Client: Here is a thioesterase from Pseudomonadota, with a 79-residue minibinder designed against it. How does the starting design sit?

Target: MLFERKKLIRFHHCDPAGIVFYPQYLVLCNELVEDWFDEGLGVNFFKLHSEMHHGVPMRHLEADFLAPSVHGDELTFTLGVDRLGGSSMRLAISAEKDGKVRFKALQTVVWADLEGTPRAVQIDDEWRERFSRYLIAQKD

Starting design: GVEAMVDAVQALVEAAEGGRVEIDFDKLPAGPRLSAHEILIELDKFSGRLRQQGLSPPEIRRKVREEAERILERERALS

In silico complex, binder last:
């Protein structure tokens, strides 16, 4: 399945001309991932970091800036798991309005133990099942 | 180092004109409090504010480098 959220482009996302600062797409992606964990996977970032001592630091980013967005636009953001590895996963994120994609990204994140120096750990069966619910396609 | 982070900010700014960017965070500096991704976002926002103020690209690059050095020095002090 895909995780989906509507995100309103607000004044603070924009330059004085009312056009979204492209860096704000990355901030919106971070918010989407947090919402995905909380509302999609059932474990918010506070519990993940503070109680489980785990996190999903980003290892790699590929981003395409396809069209501008403006103050007042309501973008549909979608997130799916493009690839699920042993200790990492690649998230496919897109933002669209009226059937036109404005931004898309592939974010490779690492399942990491955060006690001490962050280190990658194997995704256990429970979390593998959670992430697998959002697996997009079998292209391999 | 710092220069790699500055290059990553520049690549992101250039891609924002309607292009594509790839960033390998394993090659970028990080600290105990802030990940390389978090530092990149802060520097990218900083760069954007300087652009709104009308600074030239060489001036923006210099100030972004200085800000990156300042952030990373604070991070090293926490180690």
């Amino acid at each position: 399945m895909l995780f989906e959220r509507k995100k309103l482009i607000r004044f603070h996302h924009c330059d004085p001309a009312g056009i979204v600062f492209y860096p704000q797409y990355l901030v919106l992606c971070n918010e989407l991932v947090e919402d995905w964990f909380d509302e999609g996977l059932g474990v918010n970032f506070f519990k993940l970091h503070s109680e489980m001592h785990h996190g999903v630091p980003m290892r790699h980013l590929e981003a395409d800036f396809l069209a501008p967005s403006v103050h007042g636009d309501e973008l549909t953001f979608t997130l799916g798991v493009d690839r699920l590895g042993g200790s990492s996963m690649r998230l496919a994120i897109s933002a669209e309005k009226d059937g036109k994609v404005r931004f898309k990204a592939l974010q490779t994140v690492v399942w990491a133990d955060l006690e001490g120096t962050p280190r990658a750990v194997q995704i256990d069966d429970e979390w593998r099942e959670r992430f697998s619910r959002y697996l997009i396609a079998q292209k391999d | 180092g710092v220069e790699a982070m500055v290059d990553a900010v520049q690549a992101l700014v250039e891609a924002a004109e309607g292009g594509r960017v790839e960033i390998d965070f394993d090659k970028l500096p990080a600290g105990p409090r802030l990940s390389a991704h978090e530092i990149l976002i802060e520097l990218d926002k900083f760069s954007g504010r300087l652009r709104q103020q009308g600074l030239s690209p060489p001036e923006i690059r210099r100030k972004v480098r200085e800000e990156a050095e300042r952030i990373l020095e604070r991070e090293r002090a926490l180690s």

Consultant: Its strand pairs with a target strand, with binder G19, V21, I23 and F25 making backbone hydrogen bonds to target F65, A63, L61 and R59, respectively. Binder R20 and D26 add salt bridges. The first helix lays L12 against target L26 and F65, while the second reaches target P16, P23 and M58. All structures and binding effects here are model predictions, so experiments might show otherwise.

Client: What does R20H do in the binder's strand?

Consultant: Predicted affinity is essentially unchanged. Arginine forms salt bridges with target E62 and D64, whereas histidine hydrogen-bonds to D64 and the A63 backbone, which may compensate. The starting design remains the incumbent.

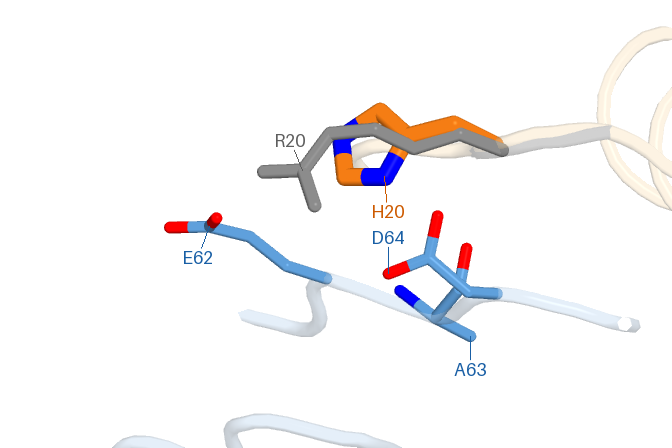
R20H beside target E62, A63 and D64, with the old side chain gray, the new one orange and target residues blue. Only one of the repeated predictions is pictured each time, with dashes for its possible hydrogen bonds; only those that persist from model to model count as bonds in the text.

Client: And E17P, in the loop before that strand?

Consultant: This mutant is a far better predicted binder and becomes the incumbent. Glutamate has no steady target contact, and proline only grazes target Y22 and F65. Nearby, binder L12, V13 and A15 gain contacts with target P23, F21 and Y22, respectively, though A16, V21 and F25 lose some. Proline restricts the backbone, so it may hold the loop in a shape that seats the first helix better.

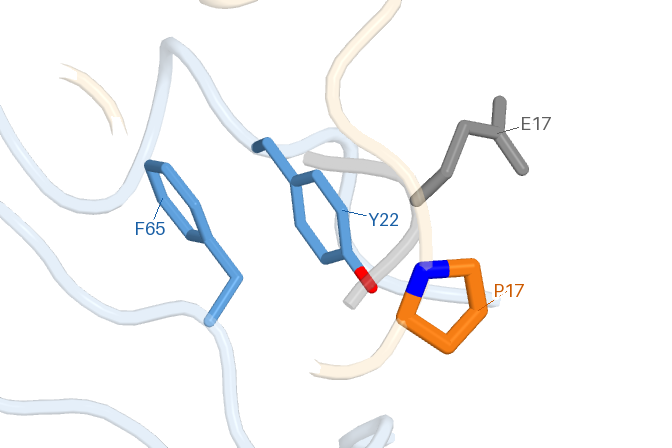
E17P with target Y22 and F65.

Client: How about R51Q in the second helix?

Consultant: Predicted affinity holds steady, so the incumbent stays. Glutamine gives up the salt bridge to target D15 but still lies against D15 and F21, suggesting that the charge is dispensable.

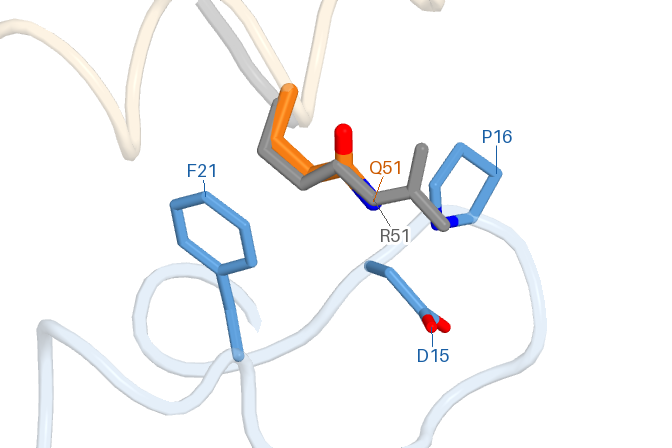
R51Q with target D15, P16 and F21.

Client: What happens with F25Q, just past the strand?

Consultant: Predicted affinity decreases sharply. Phenylalanine rests against target M58, R59 and H60 and makes a backbone hydrogen bond to R59. The mutant cannot be placed reliably on the target, which suggests the ring anchors this end of the strand.

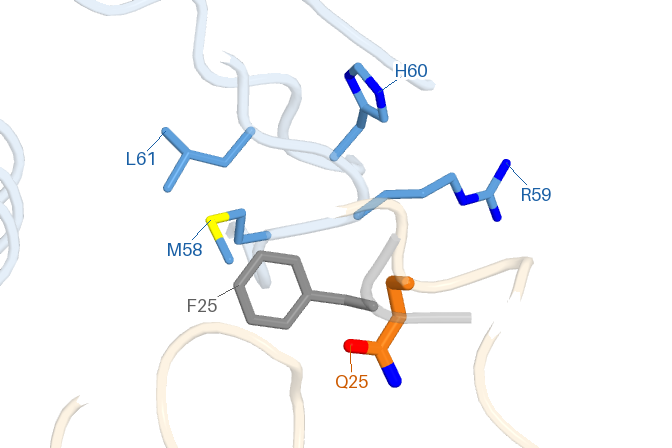
F25Q with target M58, R59, H60 and L61.

Client: What about L12F in the first helix?

Consultant: It is neither a better nor a poorer predicted binder, and we keep leucine for now. Phenylalanine retains leucine's contacts with target P23, L26 and F65 and extends to L61 and A63. Covering more of this hydrophobic patch apparently brings no net benefit.

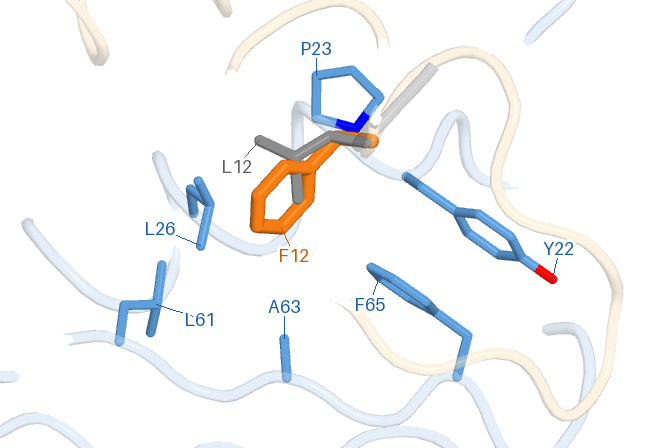
L12F with target Y22, P23, L26, L61, A63 and F65.

Client: And L12V at the same position?

Consultant: Predicted affinity increases, making this the incumbent, with E17P retained. Valine keeps target P23, L26 and F65 and adds Y22, while binder I41 gains contact with target V27. The shorter side chain may let both helices settle more snugly.

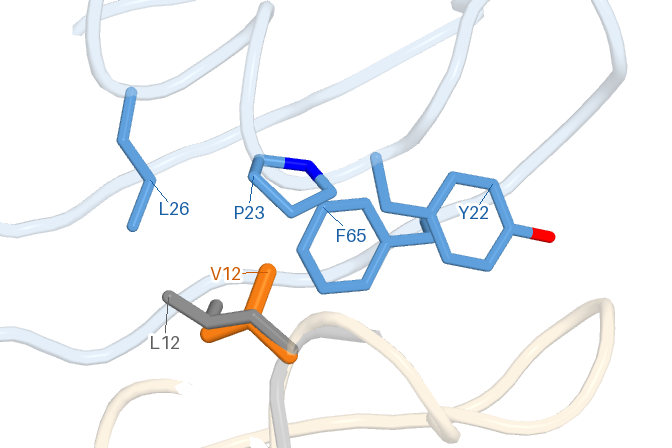
L12V with target Y22, P23, L26 and F65.

Client: How does G19E fare, near the start of the strand?

Consultant: There is no real change in predicted affinity, and glycine stays. Its backbone hydrogen bond to target F65 disappears in the mutant, where glutamate merely brushes A63, D64 and F65. This end of the pairing seems forgiving.

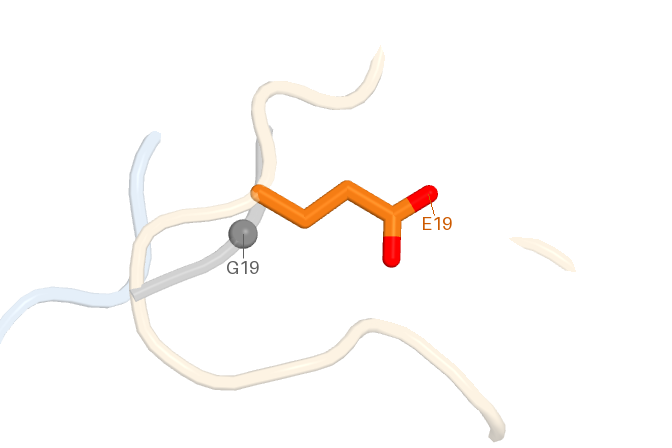
G19E, with no target residue close enough to be drawn.

Client: And V21N, further along?

Consultant: That makes a much poorer predicted binder. Valine hydrogen-bonds through its backbone to target A63 and leans on F65; with asparagine, no dependable binding arrangement emerges. Asparagine is polar and less suited to strands, so it probably disturbs both the hydrophobic contact and the pairing.

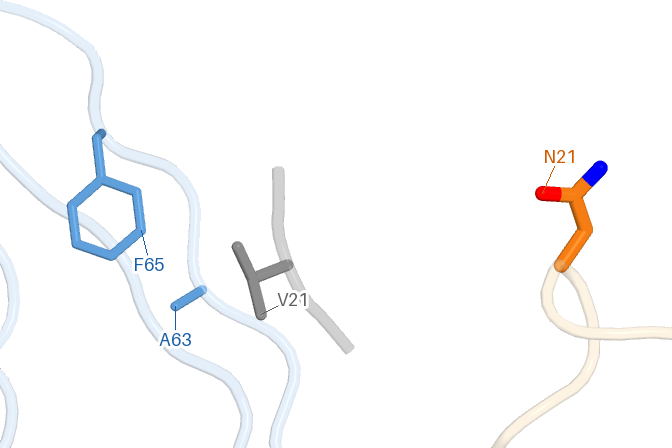
V21N laid onto the earlier design's pose, with target A63 and F65.

Client: What does D24S do at the strand's far end?

Consultant: Predicted affinity decreases steeply. Aspartate only skims target R59 and H60, yet the serine mutant's placement becomes uncertain. Such light contacts don't explain the loss; aspartate may help shape the binder's own backbone.

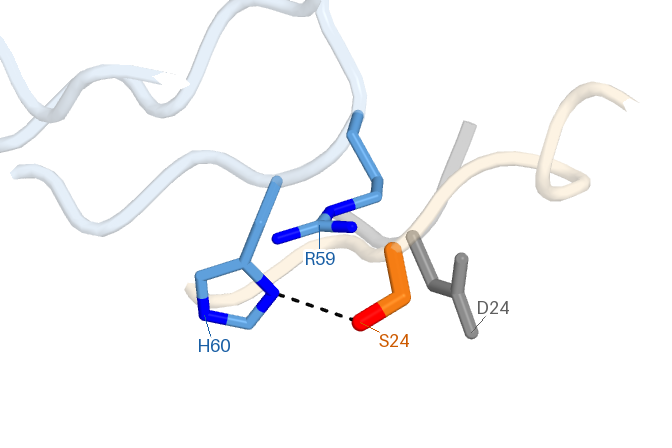
D24S with target R59 and H60.

Client: How about G48P, within the second helix?

Consultant: The mutant is a far poorer predicted binder. Proline sits more firmly against target F21 and Q24 than glycine does, but binder R51 loses its salt bridge to target D15, and binder I41 leaves target V27. Lacking a backbone amide hydrogen, proline probably distorts the helix.

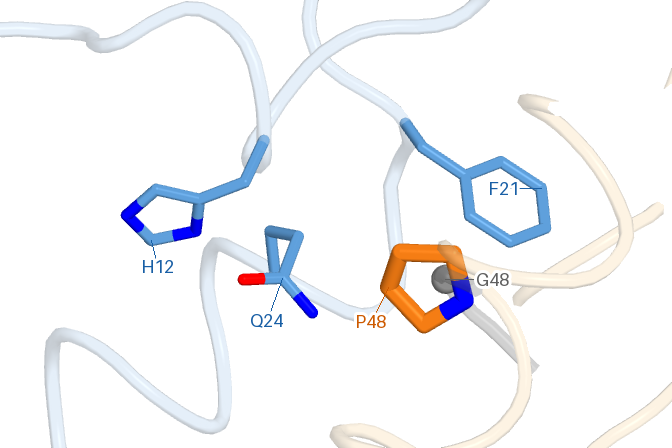
G48P with target H12, F21 and Q24.

Client: And its neighbor, with S47Q?

Consultant: Predicted affinity decreases by a wide margin. Serine and glutamine both touch target F21, so the contacts offer no explanation. Perhaps the longer side chain is crowded there.

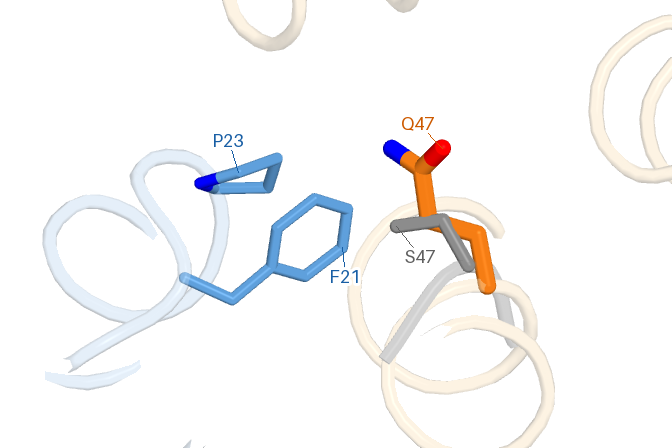
S47Q with target F21 and P23.

Client: What comes of Q52K, later in that helix?

Consultant: It is a poorer predicted binder. Glutamine touches target F11 and H12 and hydrogen-bonds to the F11 backbone. Lysine still touches F11 but leaves H12 and bonds to the D15 backbone instead. Binder E22 also gains a hydrogen bond to target H60, yet the original amide seems the better fit.

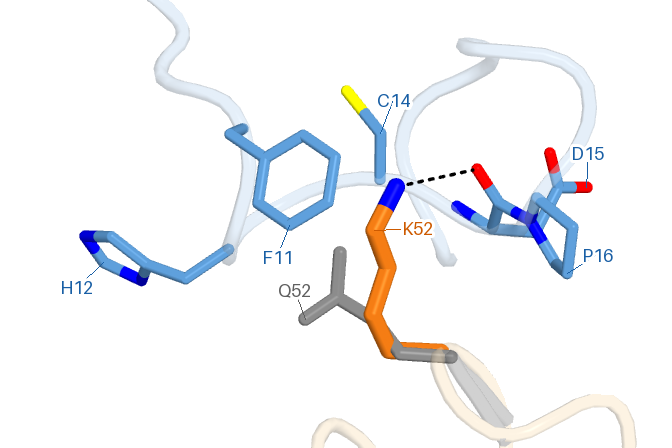
Q52K with target F11, H12, C14, D15 and P16.

Client: Back in the strand, what about D24N?

Consultant: Predicted affinity stays level, and the incumbent stands. Asparagine has the same faint contact with target R59 and H60. Taken with D24S, this suggests that aspartate's shape or side-chain carbonyl matters more than its charge.

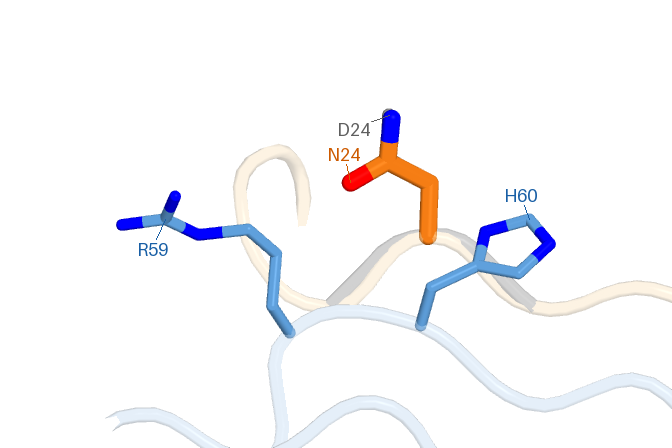
D24N with target R59 and H60.

Client: How does V12Y fare in the first helix?

Consultant: We get a large decrease in predicted affinity. Tyrosine keeps target P23, L26 and F65 but loses Y22, and binder I41 parts from target V27. Bulk alone is an incomplete explanation, since phenylalanine matches leucine; the hydroxyl may also be unwelcome on this hydrophobic patch.

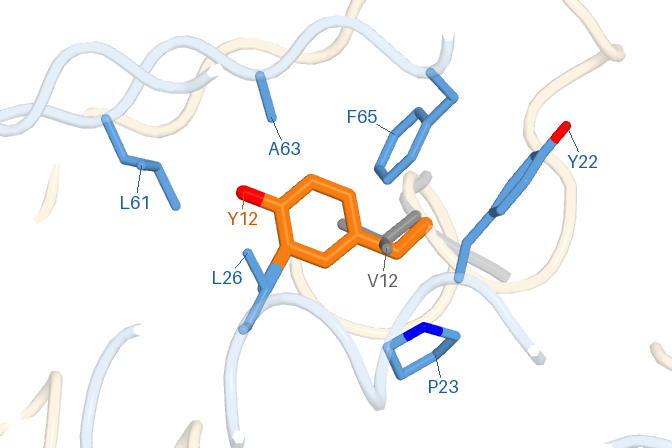
V12Y with target Y22, P23, L26, L61, A63 and F65.

Client: What does R20H do on the present incumbent?

Consultant: Again predicted affinity hardly moves, so arginine stays. Histidine trades the salt bridge with target E62 for a hydrogen bond to D64, touching both residues. Binder I41 loses target V27 here too, so that loss alone probably doesn't explain the poorer mutants.

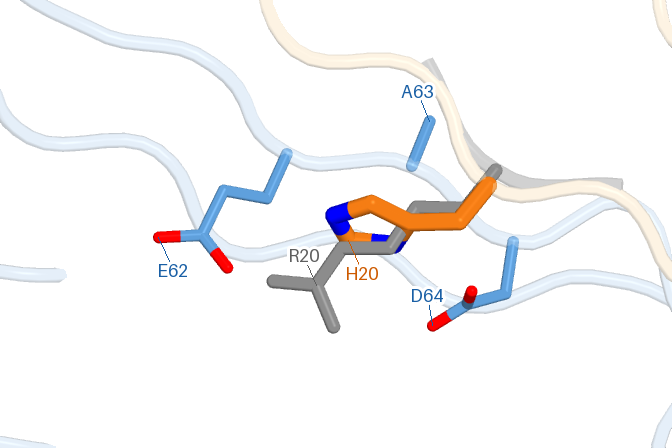
R20H with target E62, A63 and D64.

Client: And F25D, in the loop after the strand?

Consultant: A much poorer predicted binder results. Phenylalanine's contacts with target M58, R59 and H60 give way to an unreliable placement. Even a charge complementary to R59 is no substitute, so, as with glutamine, the missing hydrophobic ring is the likely cause.

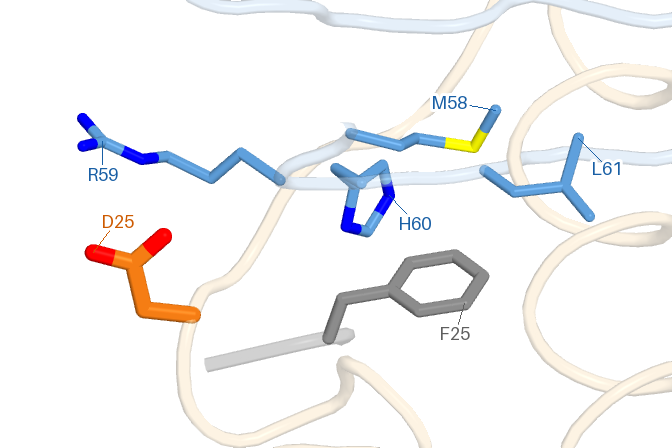
F25D laid onto the earlier design's pose, with target M58, R59, H60 and L61.

Client: What happens with L40P in the second helix?

Consultant: Predicted affinity decreases drastically. Leucine has only glancing contact with target L26, but the mutant finds no convincing position on the target. Proline likely disrupts the helix and the binder's own packing.

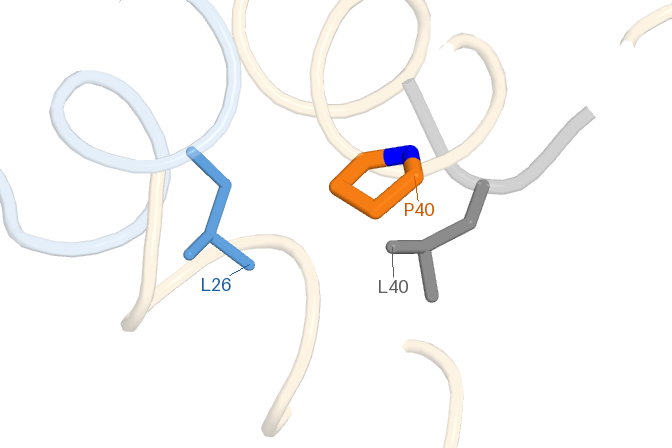
L40P laid onto the earlier design's pose, with target L26.

Client: And V12M in the first helix?

Consultant: This is a considerably poorer predicted binder. Methionine keeps target P23 and L26 but loses Y22 and F65. Binder I41 also leaves target N30, and binder E22's new hydrogen bond to target H60 doesn't make up the difference. A long, flexible chain seems to fit less well than compact valine.

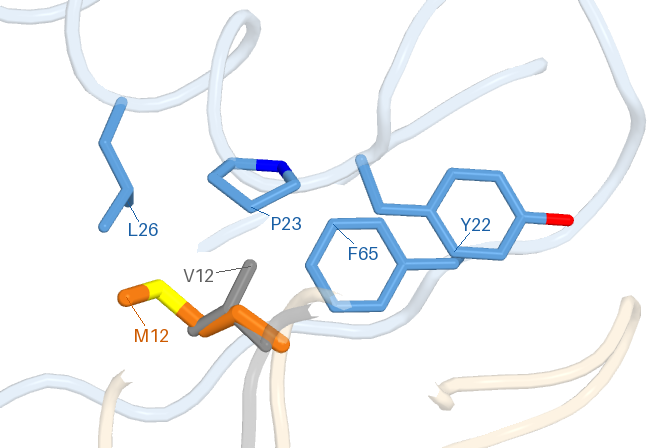
V12M with target Y22, P23, L26 and F65.

Client: Which design comes out best overall?

Consultant: The one carrying E17P and L12V. It is a far better predicted binder than the start, and its interface is modelled with confidence.

Final design: GVEAMVDAVQAVVEAAPGGRVEIDFDKLPAGPRLSAHEILIELDKFSGRLRQQGLSPPEIRRKVREEAERILERERALS

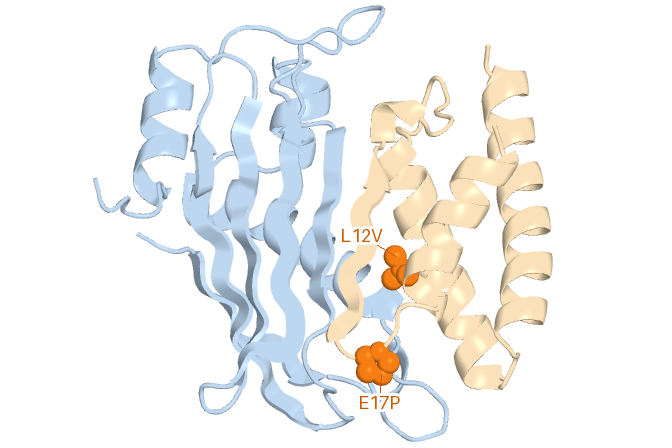
The final complex, with the target pale blue, the binder pale orange and the side chains that differ from the start as orange spheres.

Client: So what does this target want from a binder?

Consultant: The predictions favor a strand paired along target R59 to F65, with hydrophobic valine at binder position 21 and phenylalanine at 25. They favor compact valine at 12, facing target Y22, P23, L26 and F65, and proline in the loop at 17. In the second helix, they prefer small serine at 47 beside target F21, and glutamine at 52 against target F11 and H12. Position 24 accepts aspartate or asparagine, while the salt bridges from 20 and 51 look optional.

They disfavor polar replacements at binder 21 and 25, serine at 24, tyrosine or methionine at 12, glutamine at 47, lysine at 52, and proline within the helix at 40 or 48.